The target is a gliding motility-associated C-terminal domain-containing protein from Flectobacillus.

Target sequence: MNTFTPNEDGINDFWDLSDITTSFPNASVKLFNRWGNEVFNTNDYASNPFKGIIDDKEVKSSTYYYVIEIRKDWPTLTGYLTVIK

Starting nanobody, numbered sequentially rather than by an antibody scheme: DVQLQESGGGLVQAGGSLRLSCAASGSKSPILMMGWWRQAPGKEREFVARIVPGEPPLLADSVKGRFTISIDSAENTLALQMNRLKPEDTAVYYCFAIESSLYWGQGTQVTVSS

Here is the predicted structure of the unmutated complex.
Amino acid sequence: MNTFTPNEDGINDFWDLSDITTSFPNASVKLFNRWGNEVFNTNDYASNPFKGIIDDKEVKSSTYYYVIEIRKDWPTLTGYLTVIK
Amino acid sequence: DVQLQESGGGLVQAGGSLRLSCAASGSKSPILMMGWWRQAPGKEREFVARIVPGEPPLLADSVKGRFTISIDSAENTLALQMNRLKPEDTAVYYCFAIESSLYWGQGTQVTVSS
């Protein structure tokens, strides 16, 4: 869940959240860079997965902070996502 | 951290039944949801069922009518009753839970022979 390798080989080219989105397709998913700026946001992750691209550019290997809201009455899930190239 | 321990896997003939259990320990907050995924050899992991305490369960179409999921919130124990098992149900079954993060068990093997 907290590491993926978007190297365009057809394997792990997006951050796989199917363990959440199969049951909760409208979960809100946000990513923040190390400076705290929001760089990714969707409430339809299955259609709009994070593929390691921000502003049409592939990111370098780096760590992001994620915030996932599955349901509004649940605590948010937070943690780090490591992109490895 | 939540630790998940599965049990109840084994070998069964087609048409038979098994009951899987998953015990959660080490939680510091209420467990919000528990469920099951499975992975057959050479296949991608597939969703089986999940339950939010106090709400109706959700089951994959491939197991509806044959599997039942339940949770004992006082014991933090999840059960999967699997009836009318088919060879296609052969897989490693993984328990998962949502508390403050996502947690996965190590899996229990279910083998359905013809």

All structures and binding outcomes here are computed predictions from a model's assessment of the interface, not measurements.

What happens when E55D shortens an acidic side chain in the binder's CDR2?

Prediction: Binding is expected to be weaker, so the starting sequence remains the working design. E55 forms a salt bridge with target R71, whereas the D55 design cannot be placed reliably on the target. Aspartate keeps the charge, so the difficulty may lie in holding it closer to the backbone.

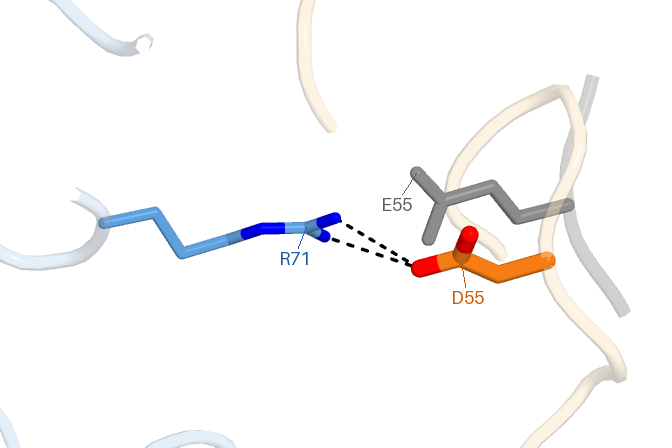
E55D beside target R71, with the old side chain gray, the new one orange and the target's residues blue. The close-ups each come from a single predicted structure, whose polar contacts are dashed; the description keeps to bonds found in a majority of the models.

How does L32M, a more flexible hydrophobic residue in CDR1, fare?

Prediction: The modelled interface is about as good as before, and L32 stays. Leucine rests against target W74, while methionine reaches P75 too. The binder shifts, bringing its M33, F96 and L102 against target W74, D19 and L77, respectively, yet these extra contacts bring no net benefit.

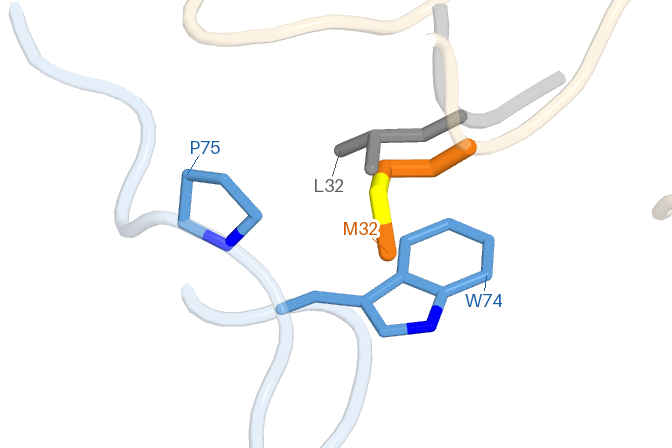
L32M with target W74 and P75.

What does an aromatic ring in CDR2, from L58F, do?

Prediction: The design is predicted to bind more weakly and is set aside. L58 only grazes target S23, and with phenylalanine no dependable arrangement emerges. The ring may be too bulky beside this small polar residue.

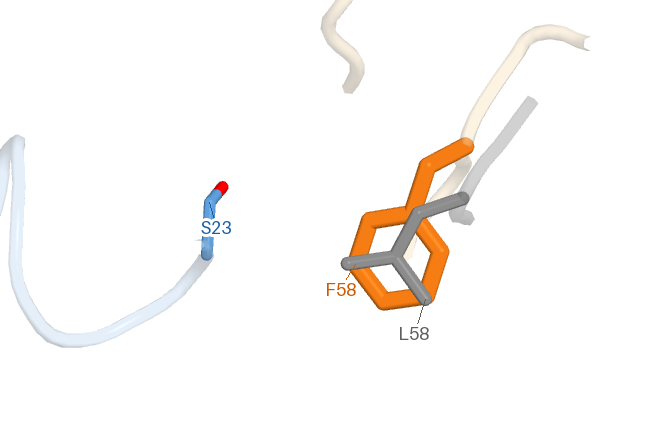
L58F with target S23.

What if L32A in CDR1 accompanies R50A and V52I in CDR2?

Prediction: The modelled interface deteriorates sharply, and none is kept. Binder L32 and V52 lie against target W74, and R50 against target S23, but the variant's placement is uncertain. The alanines plausibly remove useful packing, although no single substitution can be blamed.

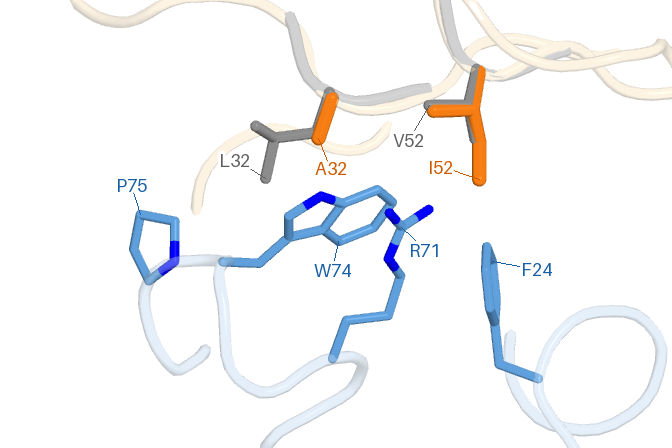
L32A and V52I overlaid on the earlier pose, with target F24, R71, W74 and P75.

How do L32V, R50G and F96Y, one in each CDR, work together?

Prediction: The combination is inferior by the score and is dropped. It alters the residues meeting target W74, S23 and, faintly, D19, and yields no trustworthy complex. Valine's shorter reach, glycine's flexibility or tyrosine's hydroxyl could each contribute.

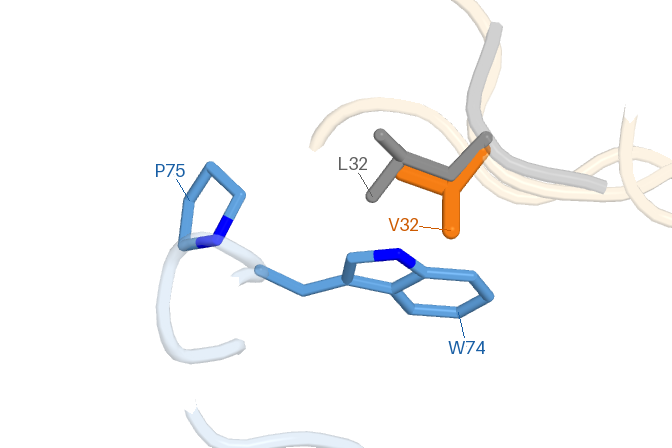
L32V overlaid on the earlier pose, with target W74 and P75.

Does removing a CDR3 charge through E99Q matter?

Prediction: Predicted binding is essentially unchanged, so E99 stays. Glutamate skims target L77 and glutamine skims target V67, suggesting that neither contributes much.

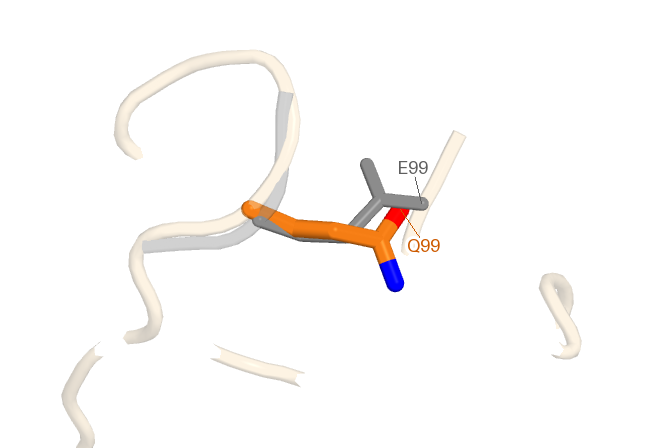
E99Q with the old binder overlaid on the new pose and no target residue near enough to draw.

What follows from M33R in CDR1 with S100R and L102V in CDR3?

Prediction: These substitutions are predicted to destabilize the complex greatly and are discarded. Binder M33 lightly touches target F24 and W74, S100 brushes target L77, and L102 sits against target M1 and I20. The variant has no reliable placement, perhaps because the arginines bring charge to largely nonpolar surfaces.

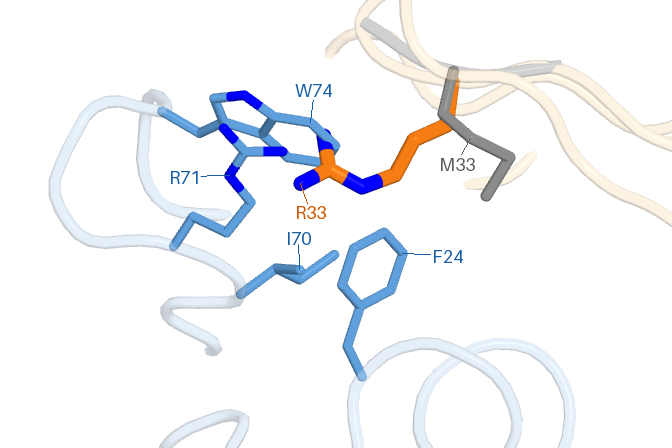
M33R overlaid on the earlier pose, with target F24, I70, R71 and W74.

What if E55M replaces the CDR2 acid with a long, neutral side chain?

Prediction: Modelled binding holds about level, and E55 is retained. The salt bridge to target R71 disappears, M55 just reaches target Y65, and binder L32 gains contact with target T78. The bridge therefore seems dispensable, and its loss alone is unlikely to explain E55D.

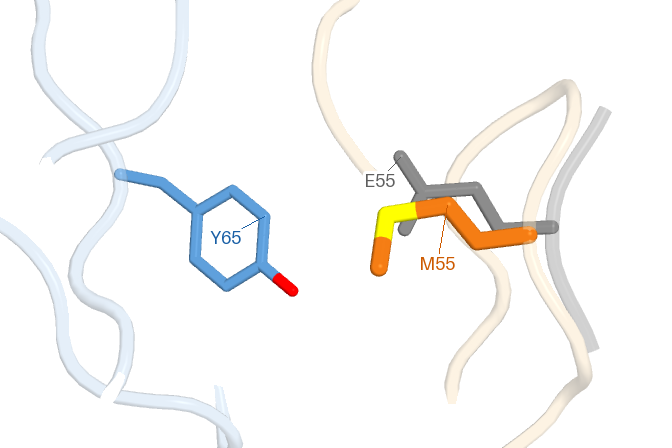
E55M with target Y65, the old binder overlaid on the new pose.

How does E55N in CDR2 combine with S100A and L102F in CDR3?

Prediction: Predicted binding is much weaker, and the working design stands. Asparagine cannot form the salt bridge to target R71, alanine removes a hydroxyl near target L77, and phenylalanine may crowd target M1 and I20, where leucine fits. Without a credible structure for the variant, the cause remains open.

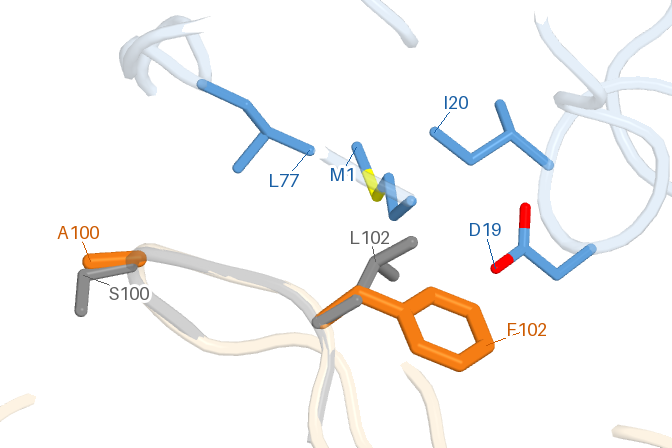
L102F and S100A overlaid on the earlier pose, with target M1, D19, I20 and L77.

What comes of reshaping CDR3 with I98L, S101W and L102V?

Prediction: The modelled interface improves, and this becomes the working design. S101 scarcely reaches target L77, whereas W101 nestles among target N2, W15, L17, I20, Y66, I68 and L77. As the binder shifts, position 98 keeps target W74 but loses I70, and position 102 trades target M1 for D19 while keeping I20. A broad indole ring covering a mostly hydrophobic patch is the likeliest explanation, though the substitutions are not tested separately.

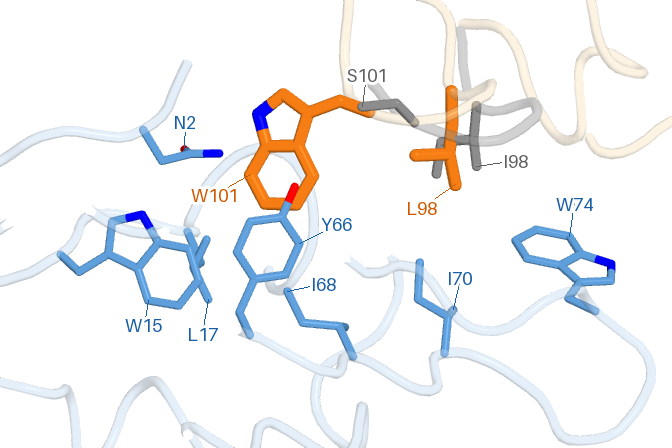
S101W and I98L with target N2, W15, L17, Y66, I68, I70 and W74.

What about L98K, W101F and V102I at those same positions?

Prediction: This design is far inferior by the score and is not adopted. Its position on the target is unresolved. Lysine puts a charge where leucine meets target W74, phenylalanine offers less surface to the patch around target Y66, and isoleucine adds bulk near target D19 and I20. Any of these could matter.

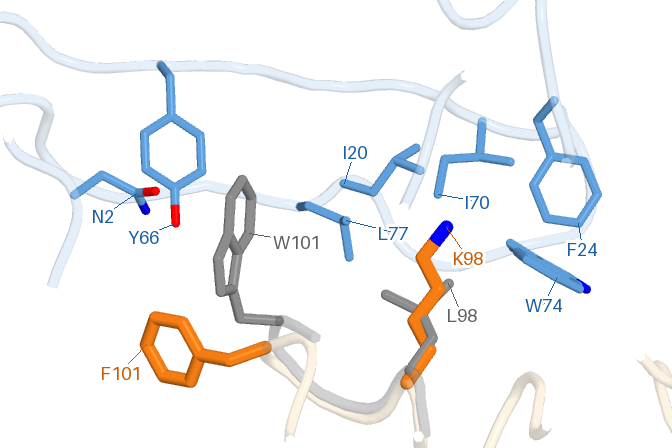
W101F and L98K overlaid on the earlier pose, with target N2, I20, F24, Y66, I70, W74 and L77.

Where does V52I in CDR2 lead alongside S100N and V102L in CDR3?

Prediction: The design is comparable by the score and is not carried forward. I52 reaches target F24 as well as W74, while positions 100 and 102 keep their partners. Target D19 gains a salt bridge from binder R45 and a hydrogen bond from binder W104. The contacts do not explain why these additions bring no advantage.

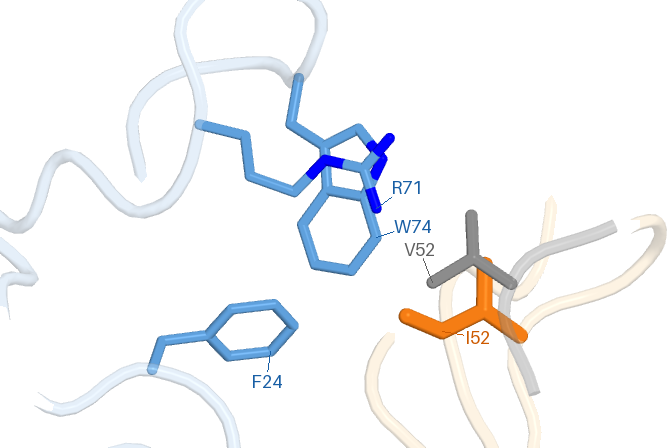
V52I with target F24, R71 and W74.

What is the effect of F96I, exchanging a CDR3 ring for a branched chain?

Prediction: The substitution is predicted to stabilize the complex and joins the working design. Both residues only graze target D19, but binder W104 now hydrogen-bonds to it. The smaller side chain may help indirectly by letting this framework tryptophan settle.

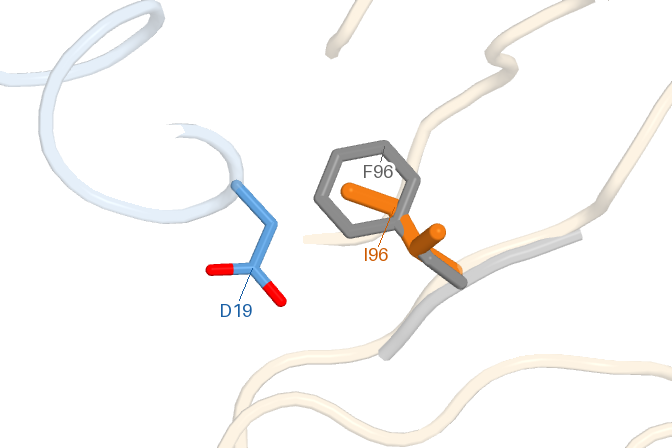
F96I with target D19.

How does S100Y, adding a ring next to binder W101, turn out?

Prediction: The modelled interface deteriorates, so S100 stays. Tyrosine, like serine, makes only glancing contact with target L77. The ring finds no new packing, and the contacts give no clear reason for the decline.

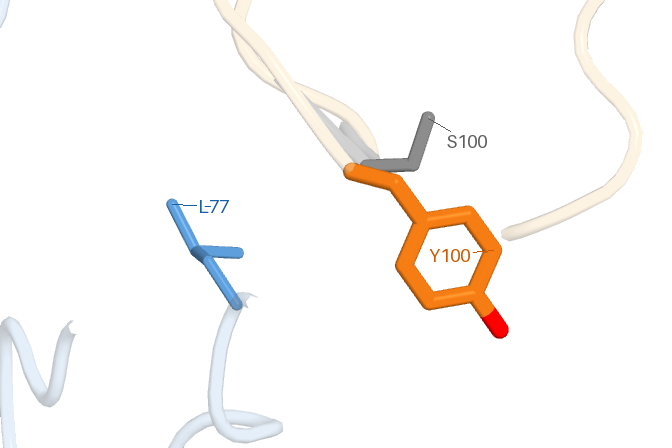
S100Y with target L77.

What happens with L32I, E55L and L98D across the three CDRs?

Prediction: The design is predicted to bind far more weakly and is rejected. In the working design, L32 now lies against target W74 and P75, L98 against target I70 and W74, and E55 pairs with target R71. The variant cannot be positioned with confidence. Burying aspartate against nonpolar residues is probably costly, though the other substitutions may share responsibility.

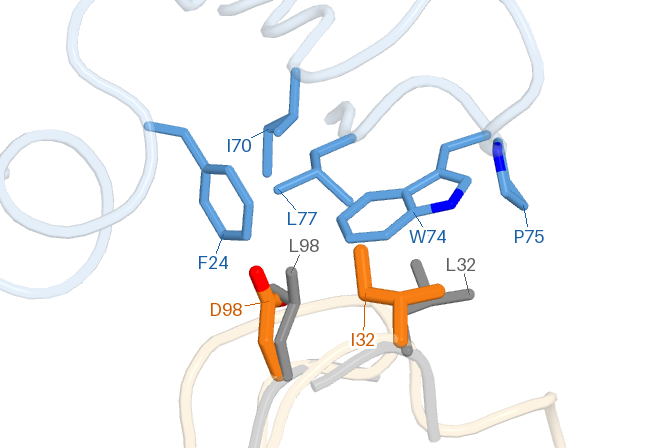
L98D and L32I overlaid on the earlier pose, with target F24, I70, W74, P75 and L77.

What if R50T puts a short polar residue in CDR2?

Prediction: Predicted binding is stronger, and T50 enters the working design. Arginine leans on target S23 and F24, whereas threonine hydrogen-bonds to S23. Binder L58 also closes against S23, although binder L32 loses target P75. A compact hydroxyl-bearing residue seems to suit this serine better than a long, charged one.

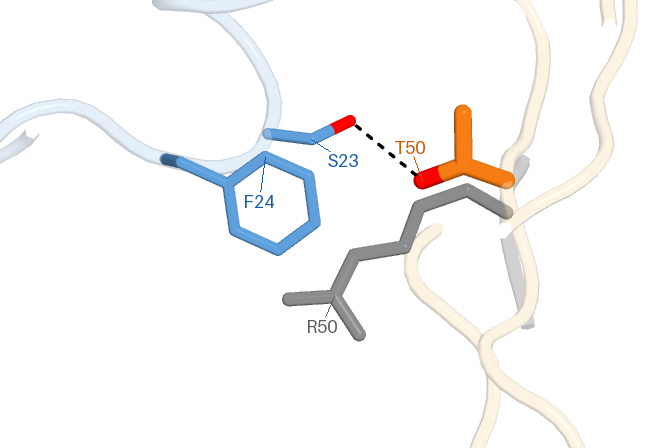
R50T with target S23 and F24.

What does L32V in CDR1 do on its own?

Prediction: The modelled interface deteriorates greatly, and L32 is kept. Leucine's packing against target W74 gives way to a faint touch on P75. Binder L58 loses target S23, and binder L98 exchanges target I70 for L77. Valine appears too short to hold the tryptophan, with effects that spread across the interface.

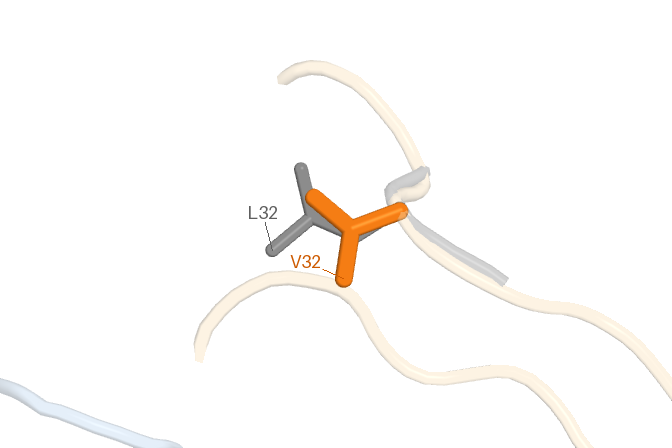
L32V with the old binder overlaid on the new pose and no target residue within drawing range.

How does M33R in CDR1 fare together with I96T and S100K in CDR3?

Prediction: Predicted binding is far weaker, and the working design is unchanged. Binder M33 rests against target F24, while binder I96 and S100 only brush target D19 and L77, respectively. No dependable complex emerges for the variant. Arginine and lysine may be poorly suited to these nonpolar partners, but their effects cannot be separated from each other or from that of the smaller, more polar threonine.

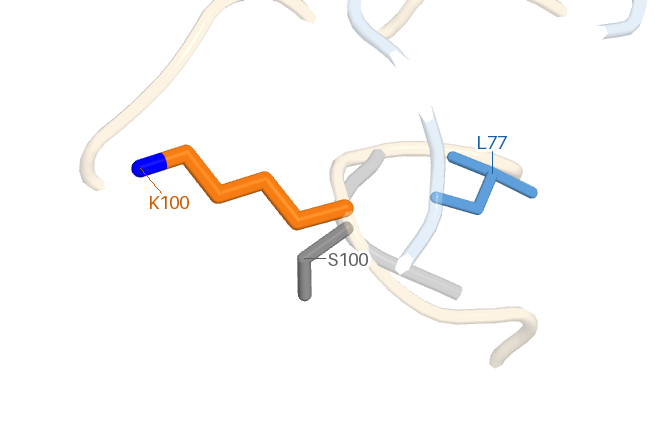
S100K overlaid on the earlier pose, with target L77.

The best design overall carries R50T, F96I, I98L, S101W and L102V. It is predicted to bind far more tightly than the start, with a confidently modelled interface.

Final sequence: DVQLQESGGGLVQAGGSLRLSCAASGSKSPILMMGWWRQAPGKEREFVATIVPGEPPLLADSVKGRFTISIDSAENTLALQMNRLKPEDTAVYYCIALESWVYWGQGTQVTVSS

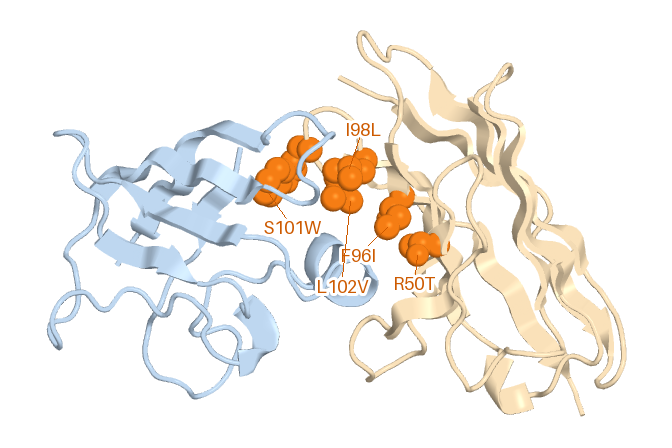
The final complex, with the target pale blue, the binder pale orange and side chains that differ from the start as orange spheres.

The predictions favor a binder that covers two largely hydrophobic areas of this target. One, around target W15, L17, I20, Y66, I68 and L77, takes a large aromatic residue, binder W101, with valine or leucine beside it at 102. The other, target F24, I70 and W74, takes the nonpolar side chains of binder L32, M33, V52 and L98. Position 32 appears to need the reach of leucine or methionine.

Along the target's helix, the predictions favor binder T50 hydrogen-bonding to S23 with L58 alongside, and binder I96 with W104 bonded to target D19. Framework W37 and F47 also cover this helix, though neither is varied. Binder E55 pairs with target R71, but methionine serves about equally.

In the binder, the predictions argue against valine at 32, aspartate at 55, phenylalanine at 58 and tyrosine at 100. New charges at 33, 98 or 100 also look unfavorable, although that evidence comes only from combined substitutions.